Designing a minibinder against a helix-turn-helix protein

A site that mixes arginines, tyrosines and threonines poses a chemical problem: its charged and polar groups are comfortable in water, and a binder that covers them must make up for the water it displaces. Here such a site lies on a helix-turn-helix domain-containing protein from Actinomycetes.

The target sequence, possibly a single domain of that protein: MPGAGRPAFYTVREAARILRVDPATLYRAIREDAFPAVRVRTRYVVPAIALDQLITEAAESGGCVDVARIATERRTAREVARLTGGASW

The starting binder, 94 residues long: SIKNFVLRLIEFFQSKFKEAGNKELLKKANAYKDDLENYALSDAEKEELHDQLVYTVLPEVEEAGKKDPEVAEVASQVKALSKKTAAEIAAYNQ

Computed backbone of the complex, before any changes:
């Protein structure tokens, strides 16, 4: 049973604030499948784990992180997991 | 209320998309209205719904307007109402 704690998802506005970009930038990236997001009816939310991974990857590279490439890799990984019977995310 | 501000914007979208015969955008506007009316959204979630309209739907209308002056006028009107809605939300939050 999931316990109380920090949220598992951010709103797009919250994610944009953490990344210090305009929400328009994130919404455009989400529309282009270049940023990890989960759609809930008409809204998008950003998994906290996905944002943490982006931040970690940027810190480790010491440079620019290609958000579009990361999102593509996640879609590919999800498709492979789905085809092999794994959980989707 | 934030709900009333955003609802007015959605209904304006519905009216204009219906006039233009754009079934795809009308279907989207209908889904947004359904979320707003039939789910218990927090104020933050209502603001996010407004952000979705402004940052995803309006650009589609603006792109279509590049080829059709009547659609460009609709995009201008929707953009003006979106700015008014954003100001109303900001004032409500003060």

All structures are modelled, and every effect on binding comes from a computed interface score rather than an experiment. Each mutant is made from the running best and compared with it. Initially that is the starting design, which cannot be placed reliably on the target.

1. Binder aspartate 35, in helix 2, changes to glutamate, and glutamate 48, in helix 3, to histidine. Neither original residue has known contacts. Predicted affinity stays about the same, and the binder's placement remains uncertain, so neither substitution is kept.

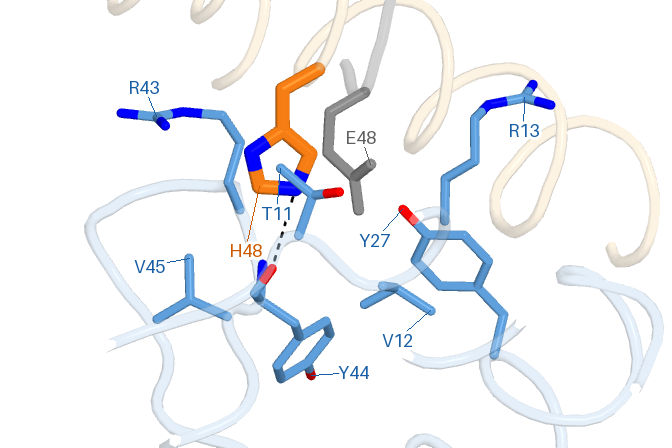
Glutamate 48 (gray, old) to histidine (orange, new), with target residues in blue, including Thr11, Tyr27 and Arg43. In every panel, a dashed line is a polar contact in that particular model; some don't hold up in repeat predictions, and the text doesn't count them.

2. In helix 3, glutamate 45 goes to glutamine and glutamate 48 to serine, again with no established partners. The mutant is inferior by the score. It loses two negative charges, which may matter against an arginine-rich site, but there are no dependable contacts to check this against.

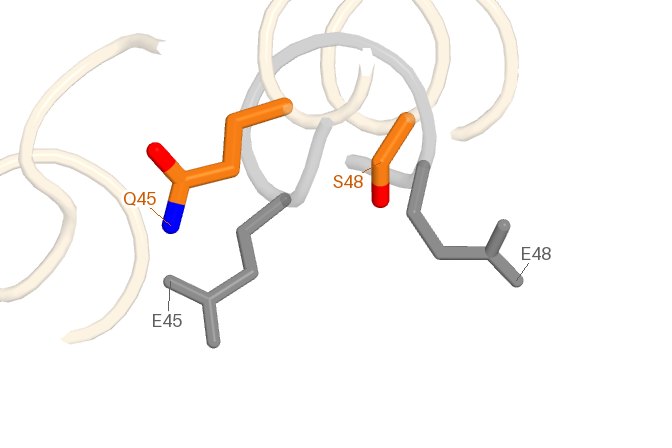
Glutamate 48 to serine and glutamate 45 to glutamine, with the old binder laid onto the new pose and no target residue near enough to draw.

3. Glutamate 45 to alanine comes with glutamate 47 to histidine, both at helix 3 positions whose contacts are unknown. Predicted binding is weaker. Once more two acids are gone and the pose is unresolved, and neither substitution can be blamed individually.

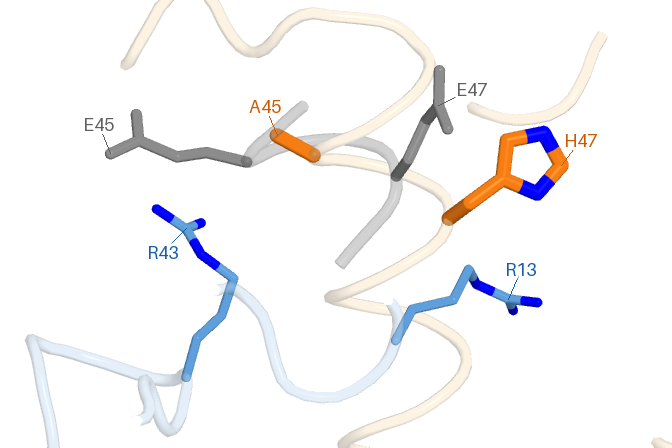
Glutamate 45 to alanine and glutamate 47 to histidine, with target Arg13 and Arg43.

4. Glutamine 52 to asparagine shortens a helix 3 amide that has no assignable partner. The modelled interaction is essentially unchanged. No trustworthy pose emerges, and the starting design remains the running best.

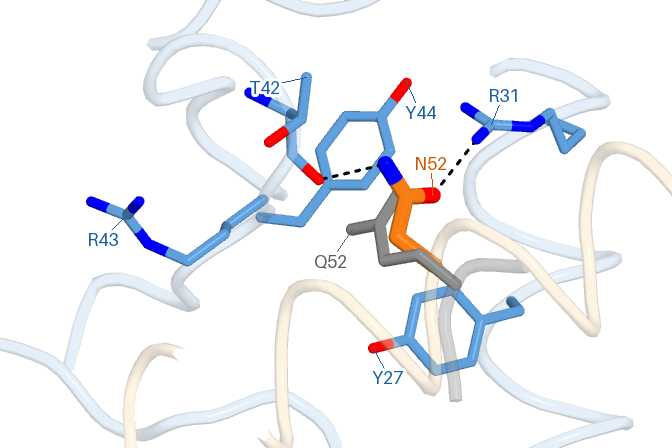
Glutamine 52 to asparagine, with target residues including Tyr27, Arg31, Arg43 and Tyr44.

5. Glutamate 48 to aspartate keeps the charge but removes a methylene from this helix 3 residue, whose contacts are so far undefined. Predicted affinity increases, and the mutant becomes the running best. The binder now has a well-defined pose, in which Asp48 rests against target Thr11, hydrogen-bonds to Tyr27 and forms a salt bridge with Arg43. The shorter acid probably holds its carboxylate at a suitable distance, with less flexibility to give up on binding.

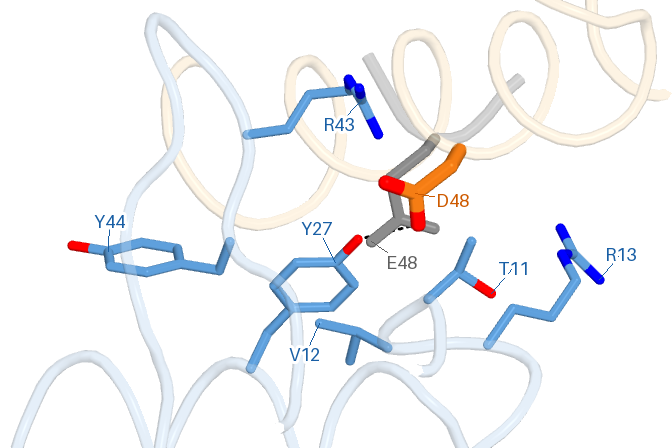
Glutamate 48 to aspartate, with target residues including Thr11, Tyr27 and Arg43.

6. Aspartate 48 to tyrosine puts an aromatic ring where the acid meets target Thr11, Tyr27 and Arg43. The modelled interaction gets much weaker, and the binder no longer docks reliably. Tyrosine cannot supply the salt bridge and may be too bulky here.

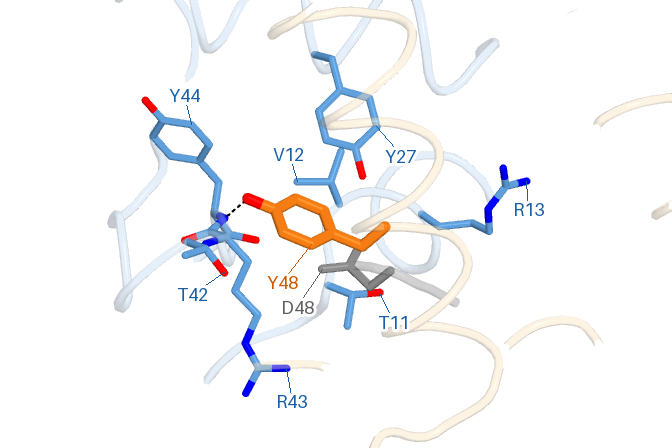
Aspartate 48 to tyrosine, with target residues including Thr11, Tyr27 and Arg43.

7. Glutamine 52 to asparagine returns, now alongside Asp48. Gln52 lies against target Tyr27 and Arg43 and hydrogen-bonds to Tyr27 and the Tyr44 backbone. Predicted binding is stronger, and the substitution is carried forward. Asn52 keeps all those contacts, while binder Asp48 and Leu49 gain packing against target Arg43, and binder Thr56 against target Tyr44. Asp48 gives up its hydrogen bond to Tyr27. The shorter amide seems to let helix 3 sit closer, a benefit that may depend on Asp48, since mutant 4 shows none.

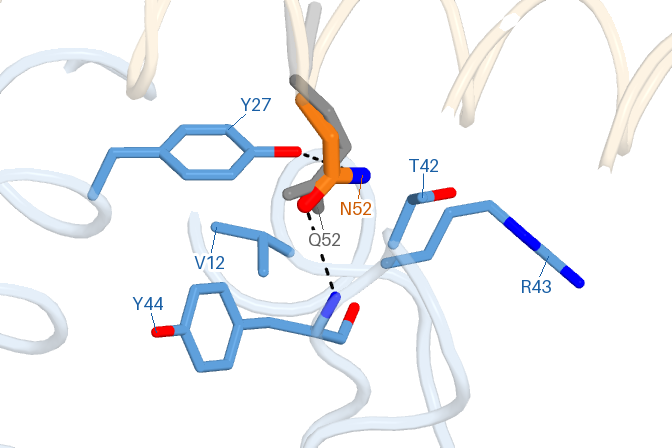
Glutamine 52 to asparagine, with target residues including Tyr27, Arg43 and Tyr44.

8. Aspartate 35 changes to leucine in helix 2. The aspartate touches target Arg41 and Thr42, forming a salt bridge with the first and hydrogen bonds with the side chain and backbone of the second. The mutant is about level by the score and is not kept. Its pose differs, however, with Leu35 against target Ala24, Tyr27 and Arg28, so the tie does not show that the acid is dispensable in the earlier pose.

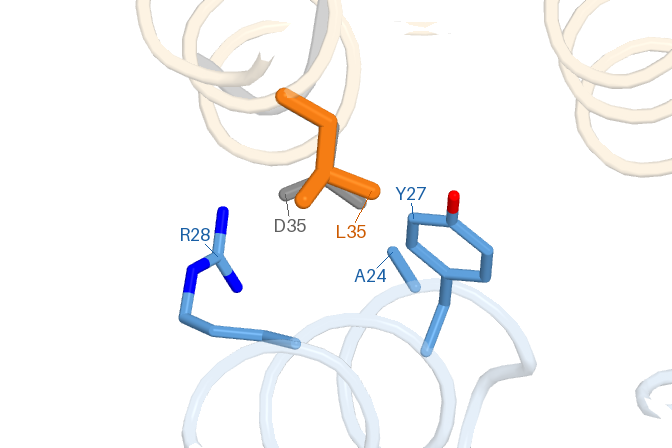
Aspartate 35 to leucine, with the old binder laid onto the new pose and target Ala24, Tyr27 and Arg28 drawn.

9. Tyrosine 32 to leucine replaces a helix 2 residue that leans on target Thr42 and hydrogen-bonds to its backbone. Predicted affinity decreases sharply, and the pose becomes uncertain. Leucine is shorter and has no hydroxyl, so it probably cannot secure this target loop.

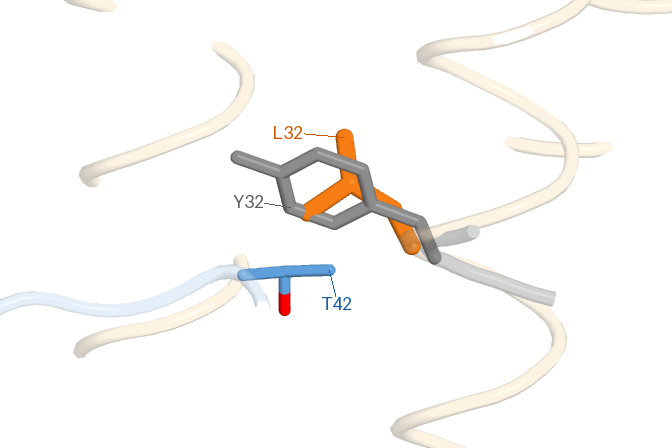
Tyrosine 32 to leucine, with target Thr42.

10. Tyrosine 55 to valine alters the helix 3 residue that covers target Pro23, Ala24 and Tyr27. The result is far inferior by the score, with no dependable placement. Valine is likely too small to span that patch, and its branching also suits helices poorly.

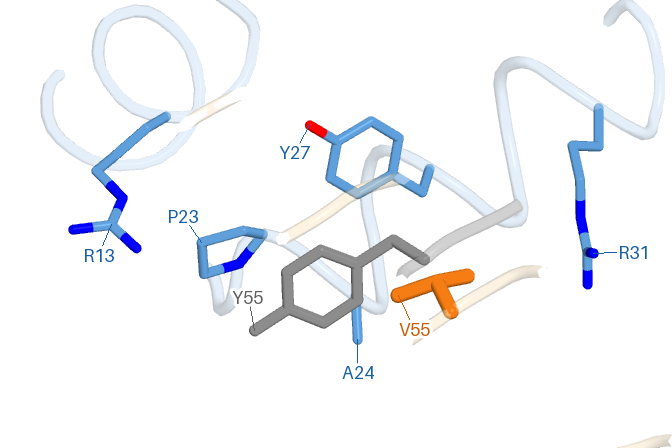
Tyrosine 55 to valine, with target residues including Pro23, Ala24 and Tyr27.

11. Asparagine 52 to isoleucine is paired with proline 59 to glutamine, both in helix 3. Asn52 engages target Tyr27, Arg43 and the Tyr44 backbone, whereas Pro59 only grazes target Arg31. Predicted binding is much weaker, and new contacts cannot be assigned. Losing the amide's hydrogen bonds is a plausible cause, although the two substitutions are not separated.

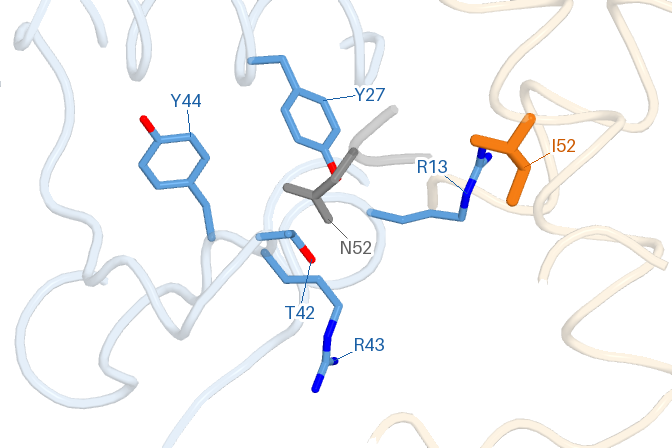
Asparagine 52 to isoleucine, with the mutant laid onto the earlier pose near target Tyr27, Arg43 and Tyr44.

12. Aspartate 35 to glutamate lengthens the helix 2 acid that holds target Arg41 and Thr42. The modelled interaction gets stronger, making this the running best. Glu35 preserves the old contacts and adds a salt bridge to target Arg43, presumably through its extra reach. Mutant 1 contains the same substitution without a gain, but there it accompanies His48 in a binder with no settled pose.

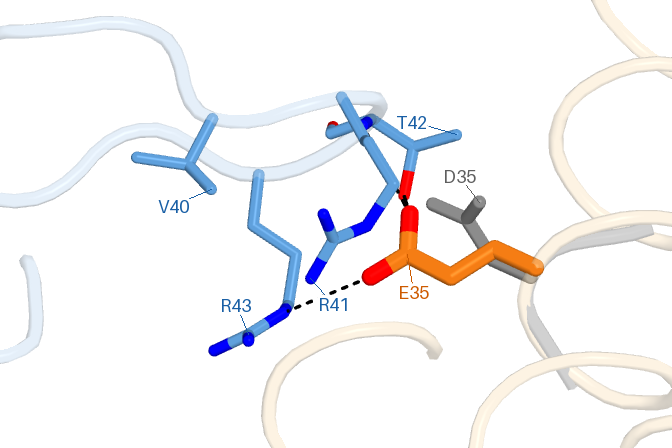
Aspartate 35 to glutamate, with target Val40, Arg41, Thr42 and Arg43.

13. Glutamate 45 to aspartate shortens a helix 3 side chain that rests on target Arg43. Predicted affinity decreases. Asp45 forms a salt bridge with Arg43, and binder Asp51 and Pro59 gain packing against target Tyr27 and Arg31, respectively, but binder Leu49 loses its contact with Arg43. That loss may outweigh the additions, though the contacts offer no clear explanation.

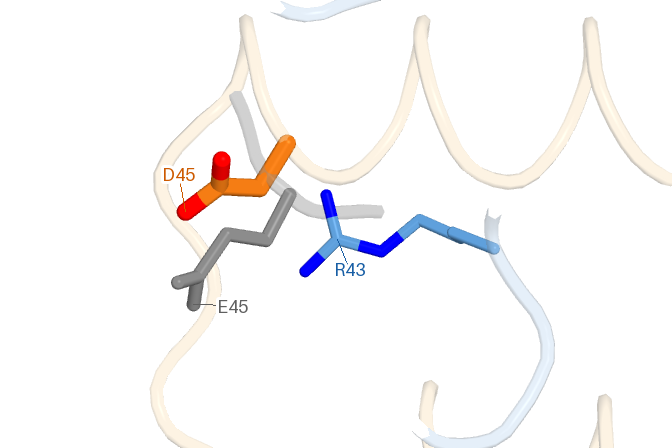
Glutamate 45 to aspartate, with target Arg43.

14. Serine 76 to alanine changes a helix 4 residue with no persistent target contact. Predicted binding is much the same, and serine stays. Alanine generally favors helices, but it finds no target partner here either.

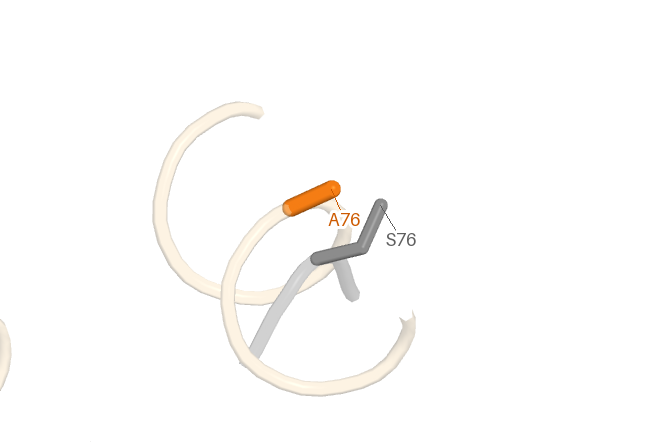
Serine 76 to alanine, with no target residue near enough to draw.

15. Glutamate 37 to leucine removes a helix 2 charge that does not consistently meet the target. Predicted affinity holds steady, so the running best stands. Leu37 also stays out of the interface, which probably explains the indifference.

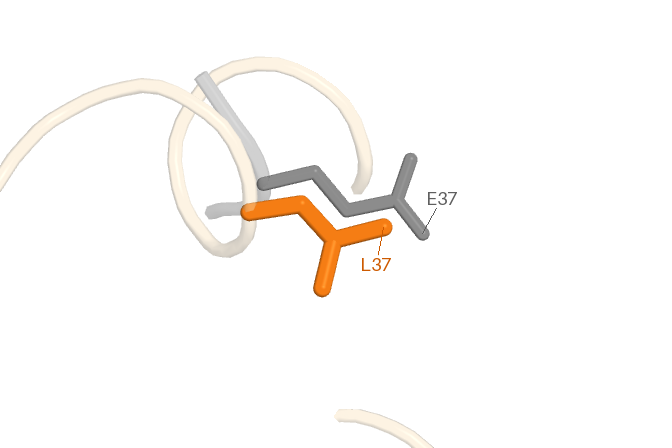
Glutamate 37 to leucine, with no target residue in drawing range.

16. In the binder's helix 3, aspartate 43 goes to glutamate and valine 61 to alanine. Neither original residue has a lasting contact with the target. The mutant is superior by the score, and both substitutions are carried forward. The new residues also lack steady partners, so contacts do not explain the gain. An indirect effect on the helix is possible, but neither substitution can take the credit alone.

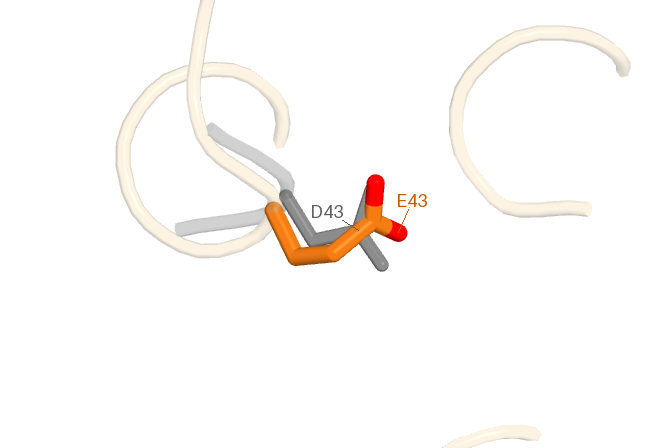
Aspartate 43 to glutamate, with no target residue close enough to show.

17. Glutamate 35 to phenylalanine and asparagine 52 to tryptophan put aromatic rings on helices 2 and 3. Glu35 contacts target Arg41, Thr42 and Arg43, and Asn52 contacts target Tyr27, Arg43 and Tyr44. The modelled interaction gets far weaker, leaving no reliable pose. Lost polar bonds and added bulk could each contribute, at either position.

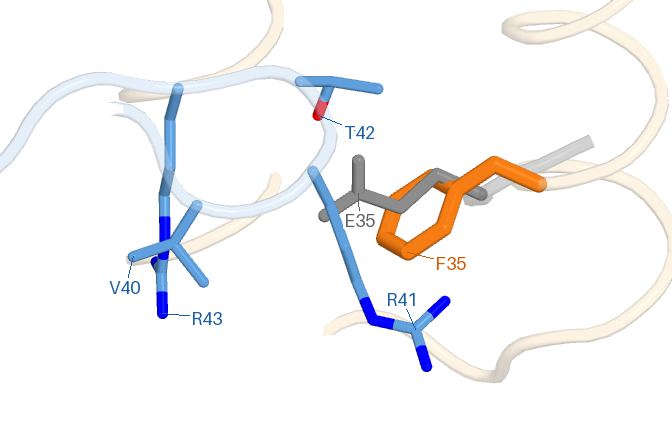
Glutamate 35 to phenylalanine, with target Val40, Arg41, Thr42 and Arg43.

18. Aspartate 51 to phenylalanine replaces the helix 3 acid that forms a salt bridge with target Arg13. Predicted affinity decreases greatly. Phe51 lies against Arg13, and binder Glu47 picks up a salt bridge to that arginine. Apparently neither contact makes up for a carboxylate at position 51.

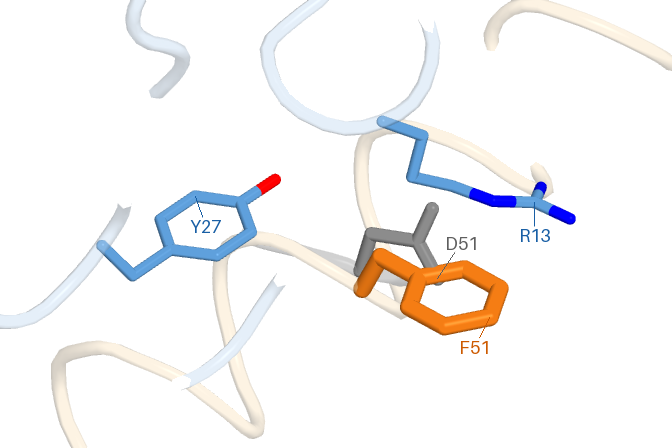
Aspartate 51 to phenylalanine, with target Arg13 and Tyr27.

The best design overall is mutant 16, which differs from the start by carrying Glu35, Glu43, Asp48, Asn52 and Ala61. Its predicted binding is far stronger than that of the starting design, and its interface is modelled with confidence.

Its sequence: SIKNFVLRLIEFFQSKFKEAGNKELLKKANAYKDELENYALSEAEKEDLHDNLVYTVLPEAEEAGKKDPEVAEVASQVKALSKKTAAEIAAYNQ

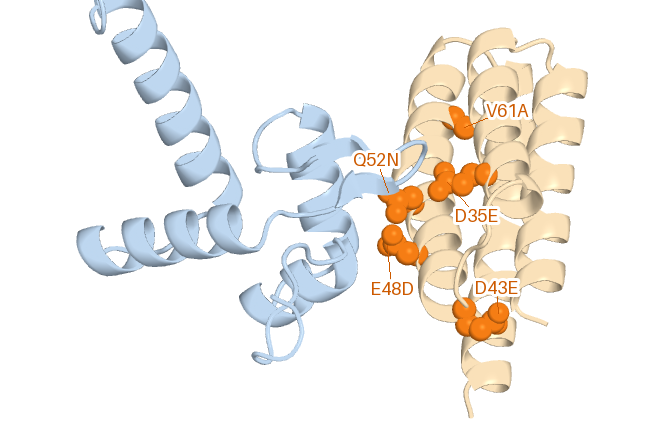
The final complex, with the target pale blue, the binder pale orange and the side chains that differ from the start as orange spheres.

Against this target, the predictions favor acids of suitable length facing the arginines. On the binder, that means glutamate at 35 to reach target Arg41 and Arg43, aspartate at 48 for Arg43, and aspartate at 51 for Arg13. They also favor a short amide, Asn52, hydrogen-bonded to target Tyr27 and the Tyr44 backbone. Binder tyrosines flank these polar contacts, Tyr32 on target Thr42 and Tyr55 across target Pro23, Ala24 and Tyr27, with further packing from binder Tyr39, Leu49 and Thr56.

The predictions argue against exchanging the central acids or amide for bulky aromatic or hydrophobic residues, replacing Tyr32 or Tyr55 with smaller aliphatic ones, and shortening Glu45. Charge alone is not enough in these models: a single methylene matters, and the preferred length depends on the position.